# Designing a minibinder against a ComN-like regulator

The target is the ComN-like post-transcriptional regulator from Alicyclobacillus.

Target sequence: MDPFQLPSIAEHKAAILDLCRAKIEEFKLLGYDQVDFDEFWSYIESKVRFGIQLHELVELILSVRITDYMNYLTVNAYRQLDGGFGEPSRS

Starting binder: SEKQAKVARKILEILFSIPDEALYRLGIKEGRKMPVSKETKKKIVKRGLELMPELPEEIKEELRELVQ

Structure prediction before any mutation:
């Protein structure tokens, strides 16, 4: 879910986005220099639950492990190619 | 590396901009409107470093020493 729909989080949007950018920079220094912001944000949104509080979102972003994020990218890429569970795209 | 230390410092500085109420809930318990003290900065650094699993412990230790 988009956490910025919550007013208590939207008030701090700039700080949250800066945190995401800095986290991506951390991954780049670990050798993962192809991390796209929009894909990283989609990962964060996939973990956001209804009623998430600001401190929970901050903790979520800080604690992302590169291996978990990479697994998400792999699964998500297969879903886009196959159209998901049992519904392949037809040309 | 020094580049990793710079990124970690950027993250800690962003945490300093977050409202005290959110920092309190992260376990950085300055529950009132108080100036950021040296002790508060130490707590923010300590908690922030605990939440970054990809940061090498060597760099974490260097950053802890800088805040003292």

All structures and binding outcomes described here are computed predictions, and none has been measured.

## The binder's loops and adjoining helices

The first mutant, I18K+E54N, ranks worse than the starting design, which remains the current lead. Binder I18 originally touches target V58, while binder E54 lies against target L30, R65 and I66 and hydrogen-bonds to the I66 backbone. Lysine brings charge to a nonpolar contact and asparagine shortens the reach, but the mutant has no reliable pose to show which matters.

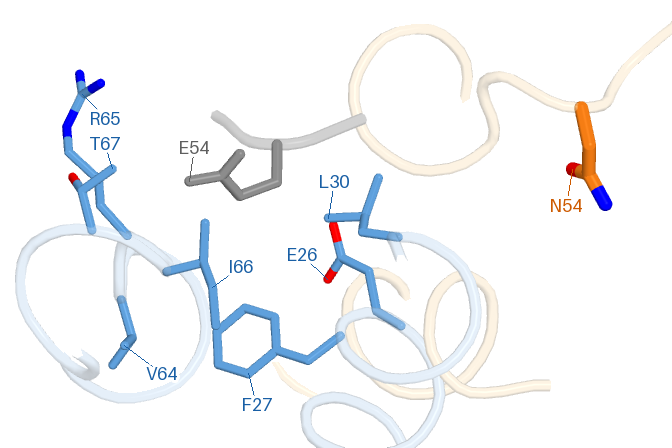
E54N overlaid on the earlier pose near target L30, R65 and I66, with the old side chain gray, the new one orange and target residues blue. The close-ups each come from a single predicted structure, whose polar contacts are dashed; the text counts only contacts that most of the models share.

P19S+A22E is expected to hurt binding. Binder P19 and A22 both meet target L54, and P19 also touches target H12. Polar replacements may suit that leucine poorly, although their placement is uncertain.

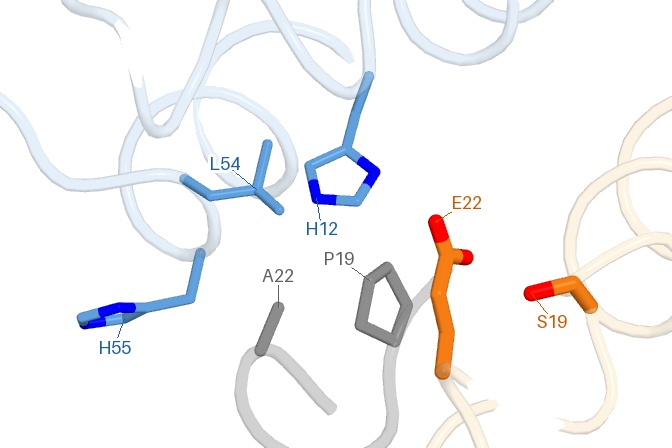
P19S+A22E overlaid on the earlier pose near target H12, L54 and H55.

M52E+E54M comes out behind in the prediction. It puts a charge where binder M52 grazes target L62 and removes the E54 carboxylate, a possible hydrogen-bond partner for the target backbone. The new contacts cannot be assigned.

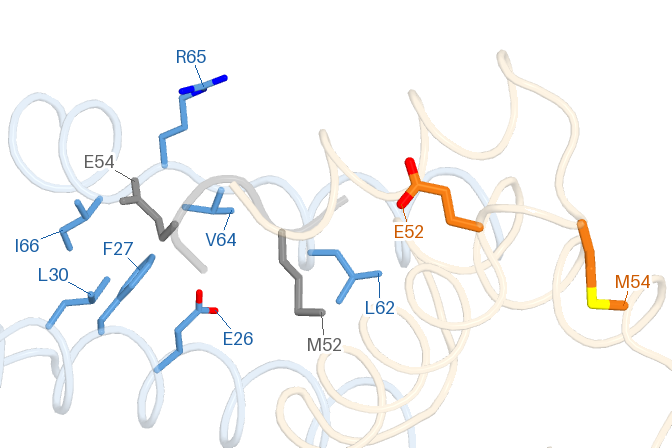
M52E+E54M overlaid on the earlier pose near target L30, L62 and I66.

With I14F+E54F, predicted affinity is lower. Binder I14 fits against target A15, D18 and L19. A rigid ring might crowd either this site or the surroundings of binder position 54, but no dependable structure emerges.

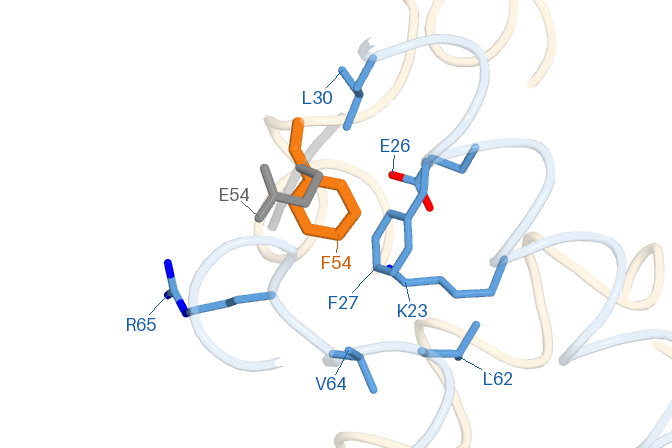
E54F overlaid on the earlier pose near target F27, L30 and R65.

I14L+L51A is a poorer predicted binder, with an unsettled pose. Leucine changes the branching at position 14, and alanine removes most of the side chain that binder L51 rests against target E59 and L62. Either could loosen the fit.

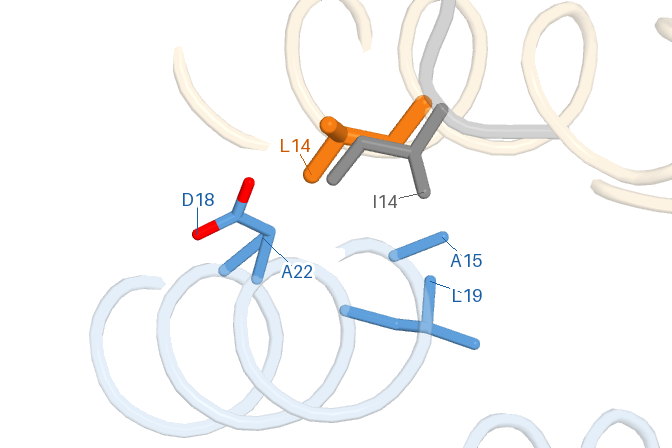
I14L beside target A15, D18, L19 and A22.

I11L+E54R also ranks worse. It reshapes the binder side chain facing target A22 and places a positive charge where E54 adjoins target R65. Repulsion is plausible, though the pose is unreliable and E54 is never replaced alone.

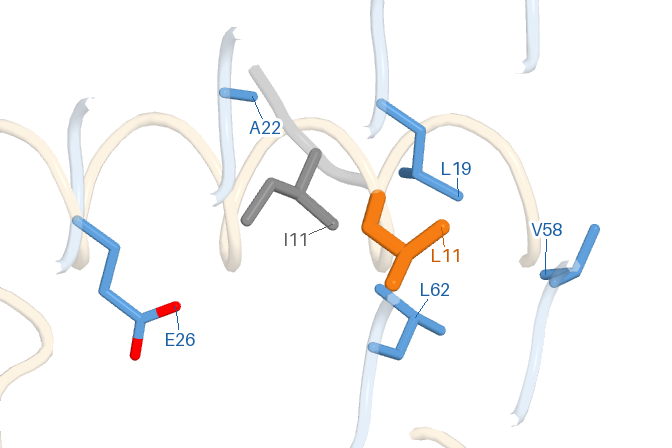
I11L overlaid on the earlier pose near target L19, A22 and L62.

R25Y+L51D lowers predicted affinity. In the current lead, binder R25 touches target H55, and binder L51 meets target E59 and L62. Aspartate seems ill suited to an acidic and a nonpolar neighbor, but without a trustworthy pose the tyrosine may be equally responsible.

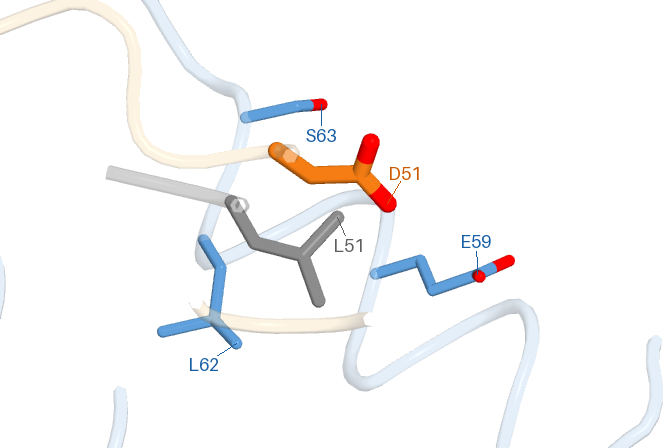
L51D beside target E59, L62 and S63.

The prediction puts K3I+L55K behind the starting design. Binder K3 leans on target L29, and binder L55 only brushes target E26. These contacts do not explain the loss, and the mutant cannot be placed with confidence.

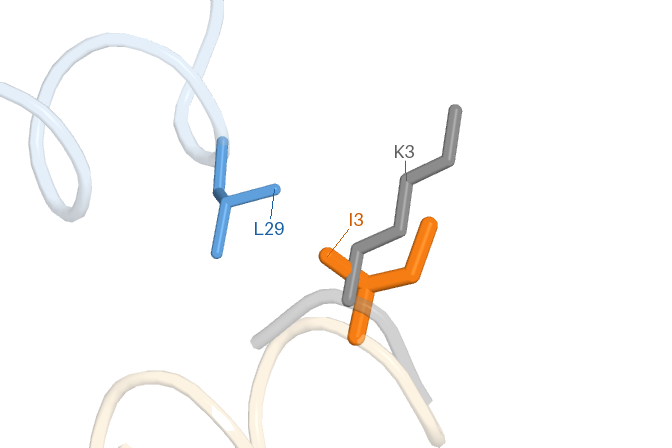
K3I beside target L29.

## Helix 2 and the neighboring face of helix 1

E30R+G31A ranks far better and becomes the current lead. Binder E30 has no persistent target contact, whereas R30 reaches target L62. Position 31 makes no steady contact in either form, though alanine may stabilize helix 2 better than glycine.

The pose also shifts. Binder I11 gains target L62, and binder I18 moves from target V58 to H12 and A15. Binder P19 loses target H12, and binder A22 loses target L54. The gain cannot be assigned to either replacement alone.

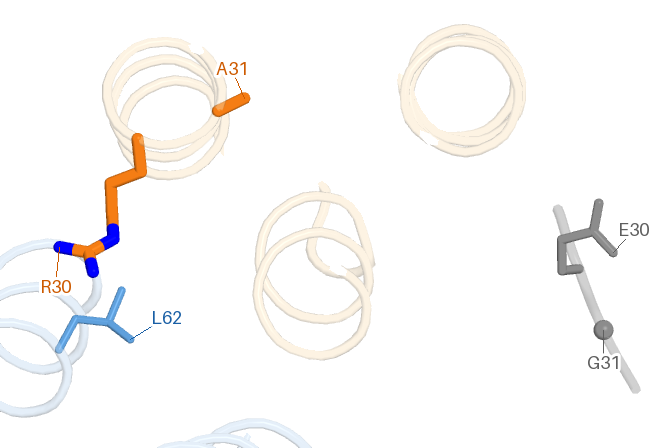
E30R+G31A near target L62, with the old binder overlaid on the new pose.

K3Y+L26M ranks about level with this new lead and is not kept. Binder Y3 retains target L29 and adds a hydrogen bond to target E25, while binder M26 adds target H55 to V58 and E59. Binder R30 also forms a salt bridge with target E26. Additional contacts evidently need not raise predicted affinity.

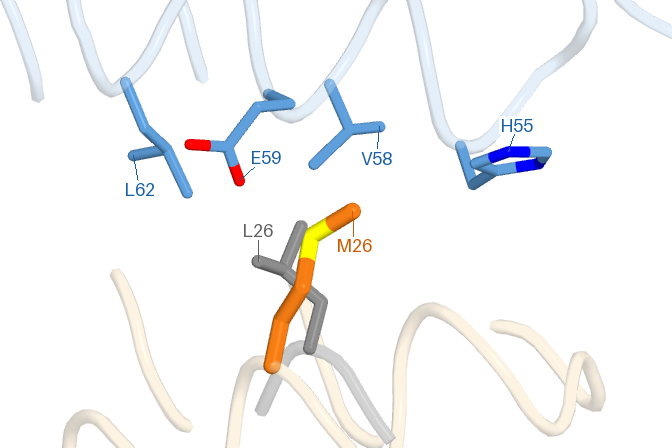
L26M among target H55, V58, E59 and L62.

V7I+I18L is a far poorer predicted binder. Binder I7 adds target E25, but L18 leaves target H12 and A15 for V58, and binder L23 loses target L54, H55 and V58. The contacts partly revert to the starting arrangement, suggesting that even conservative replacements can undo the shifted fit.

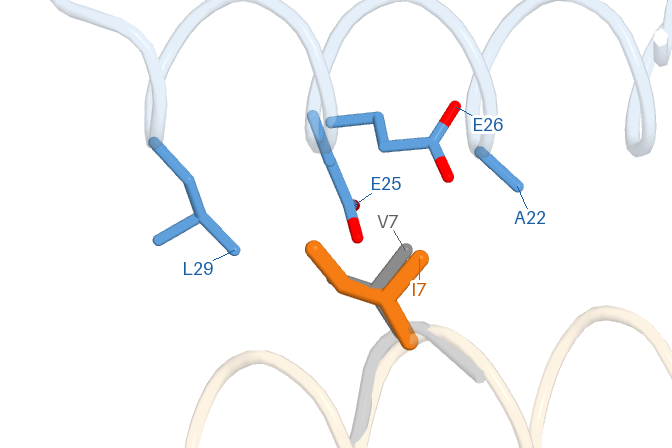
V7I beside target E25, E26 and L29.

L23W+R30V is expected to hurt binding greatly. Tryptophan may be too large for the place binder L23 occupies among target L54, H55 and V58. Valine, short and less favorable in helices, may fail to reach target L62 as R30 does. No reliable pose separates these possibilities.

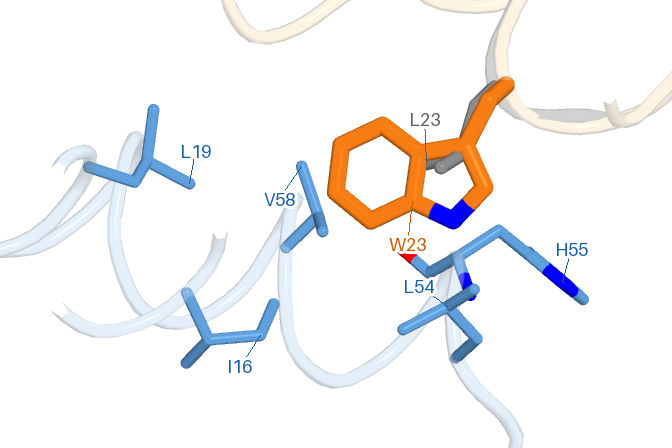
L23W overlaid on the earlier pose near target L54, H55 and V58.

For I14L+I18K, predicted affinity is far lower. The mutant alters the branching against target A15, D18 and L19 and introduces charge where binder I18 meets target H12 and A15. Its geometry is uncertain. Both replacements appear in earlier losing pairs, which casts suspicion on each without isolating either.

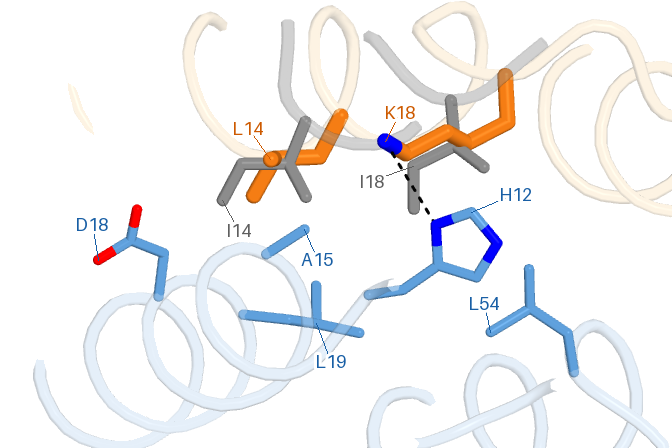
I14L+I18K near target H12, A15, D18 and L19.

## Helix 1 and the hydrophobic surface around target L30 and L62

Q4M+A22G comes out ahead in the prediction and is carried forward as the current lead. Binder Q4 touches only target L29, whereas M4 spans target E26, L29 and L30. A flexible, nonpolar side chain plausibly suits these leucines better than an amide does.

Binder G22 keeps only a faint contact with target H55, and may let the nearby loop adjust. Binder D20 now meets target L54, binder I11 gains target L19, and binder K29 forms a salt bridge with target E59, although binder V7 loses target L29. Both replacements may contribute.

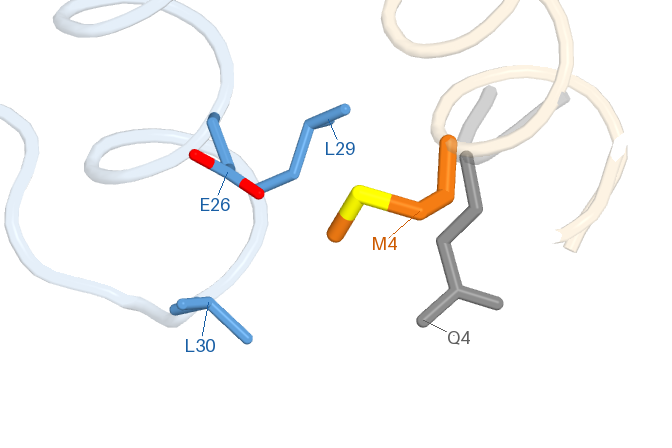
Q4M beside target E26, L29 and L30.

I11F+I14V ranks worse than the updated lead. Binder F11 keeps target L19, A22 and L62 and extends to K23 and E26, while the smaller V14 loses target D18. Binder R30 trades its hydrogen bond to the target L62 backbone for one to S63. The ring may disturb neighboring contacts, or valine may underfill its site.

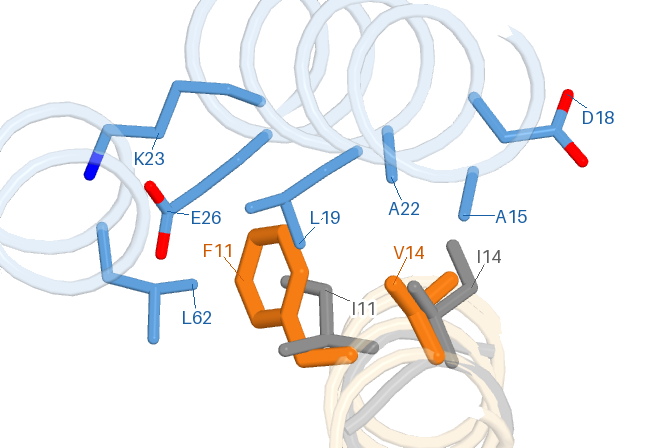
I11F+I14V among target D18, L19, A22, K23 and L62.

I18P+R30Y is expected to hurt. Binder P18 still meets target H12, and Y30 still touches target L62, but without arginine's hydrogen bond to that backbone. Binder I11 also loses target L62, and binder D20 loses target L54. These losses may outweigh the removal of a positive charge near target K23.

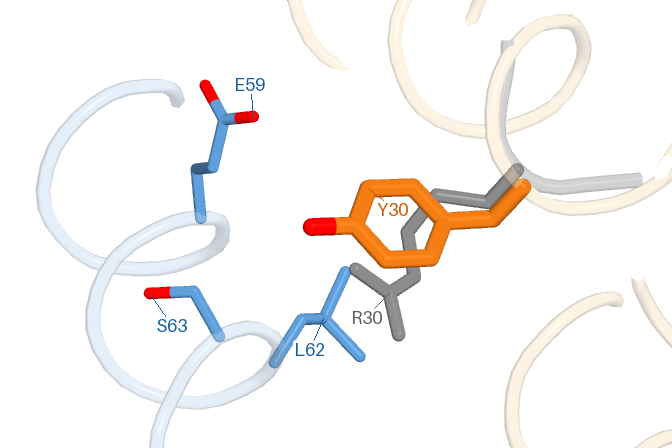
R30Y beside target E59, L62 and S63.

I18M+R30E leaves predicted affinity essentially unchanged, so the current lead stays. Binder M18 adds target A15 and L54 to H12. Binder E30 keeps contact with target L62, giving up both the hydrogen bond and the like-charge pairing with target K23. Gains and losses may cancel, and arginine appears dispensable here, at least alongside M18.

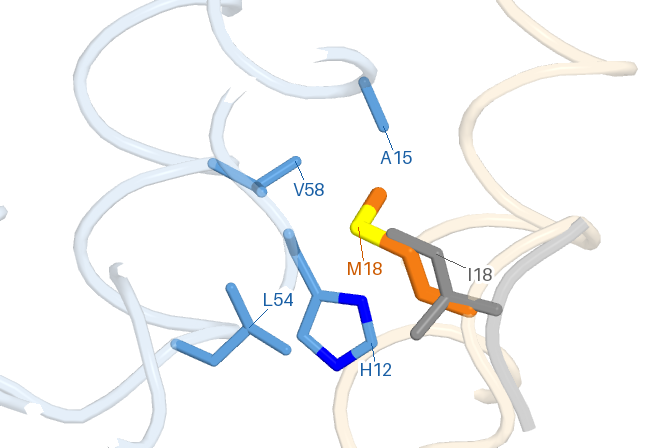
I18M among target H12, A15, L54 and V58.

M4A+L23Y falls far behind in the prediction. Alanine probably cannot span target E26, L29 and L30 as binder M4 does, and tyrosine may crowd target L54, H55 and V58. As with the mutant containing L23W, no credible pose is found.

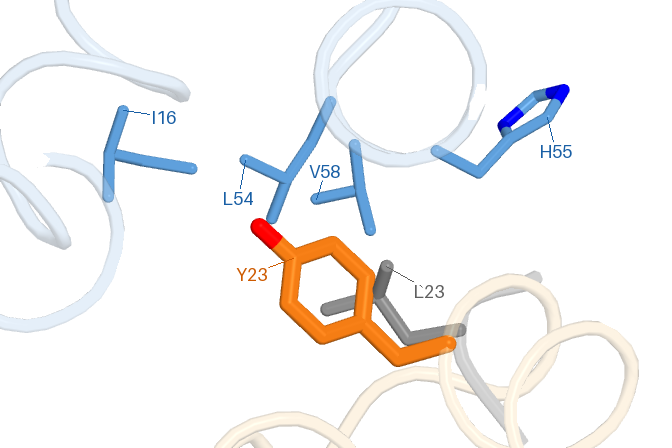
L23Y near target I16, L54, H55 and V58.

## The interface as a whole

The best design carries Q4M+A22G+E30R+G31A. It ranks far better than the start and has a confidently predicted interface.

Final binder: SEKMAKVARKILEILFSIPDEGLYRLGIKRARKMPVSKETKKKIVKRGLELMPELPEEIKEELRELVQ

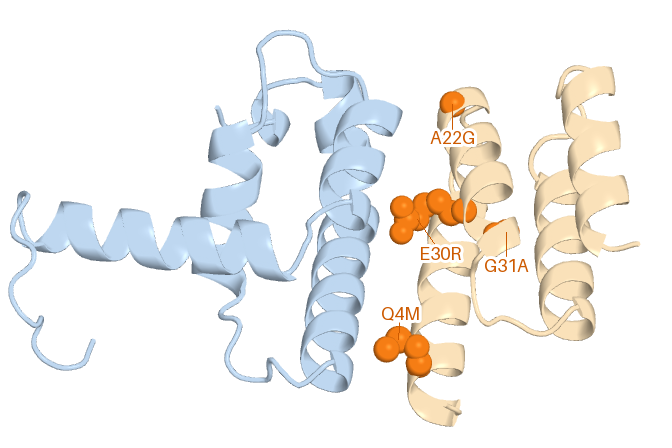
The final complex, with the target pale blue, the binder pale orange and side chains that differ from the start as orange spheres.

The predictions favor a largely aliphatic face on binder helices 1 and 2. Methionine at position 4 reaches target L29 and L30, and binder V7 lies against target E25 and E26. Isoleucines at 11 and 14 cover target A15, L19 and A22, while binder I11 and L15 meet target L62. Leucines at 23 and 26 sit around target V58. Binder position 18 takes isoleucine, or methionine when paired with E30, against target H12.

Around this face, the favored design has K29 opposite target E59, a long side chain at 30 against target L62, glycine at 22 and alanine at 31. The starting contacts of binder helix 3 and the following loop are absent from the final interface.

The predictions argue against aromatic rings at binder positions 11, 14 and 23, against reshaping I14, and against lysine, leucine or proline at 18. Because every mutant combines two replacements, each of these preferences remains an inference.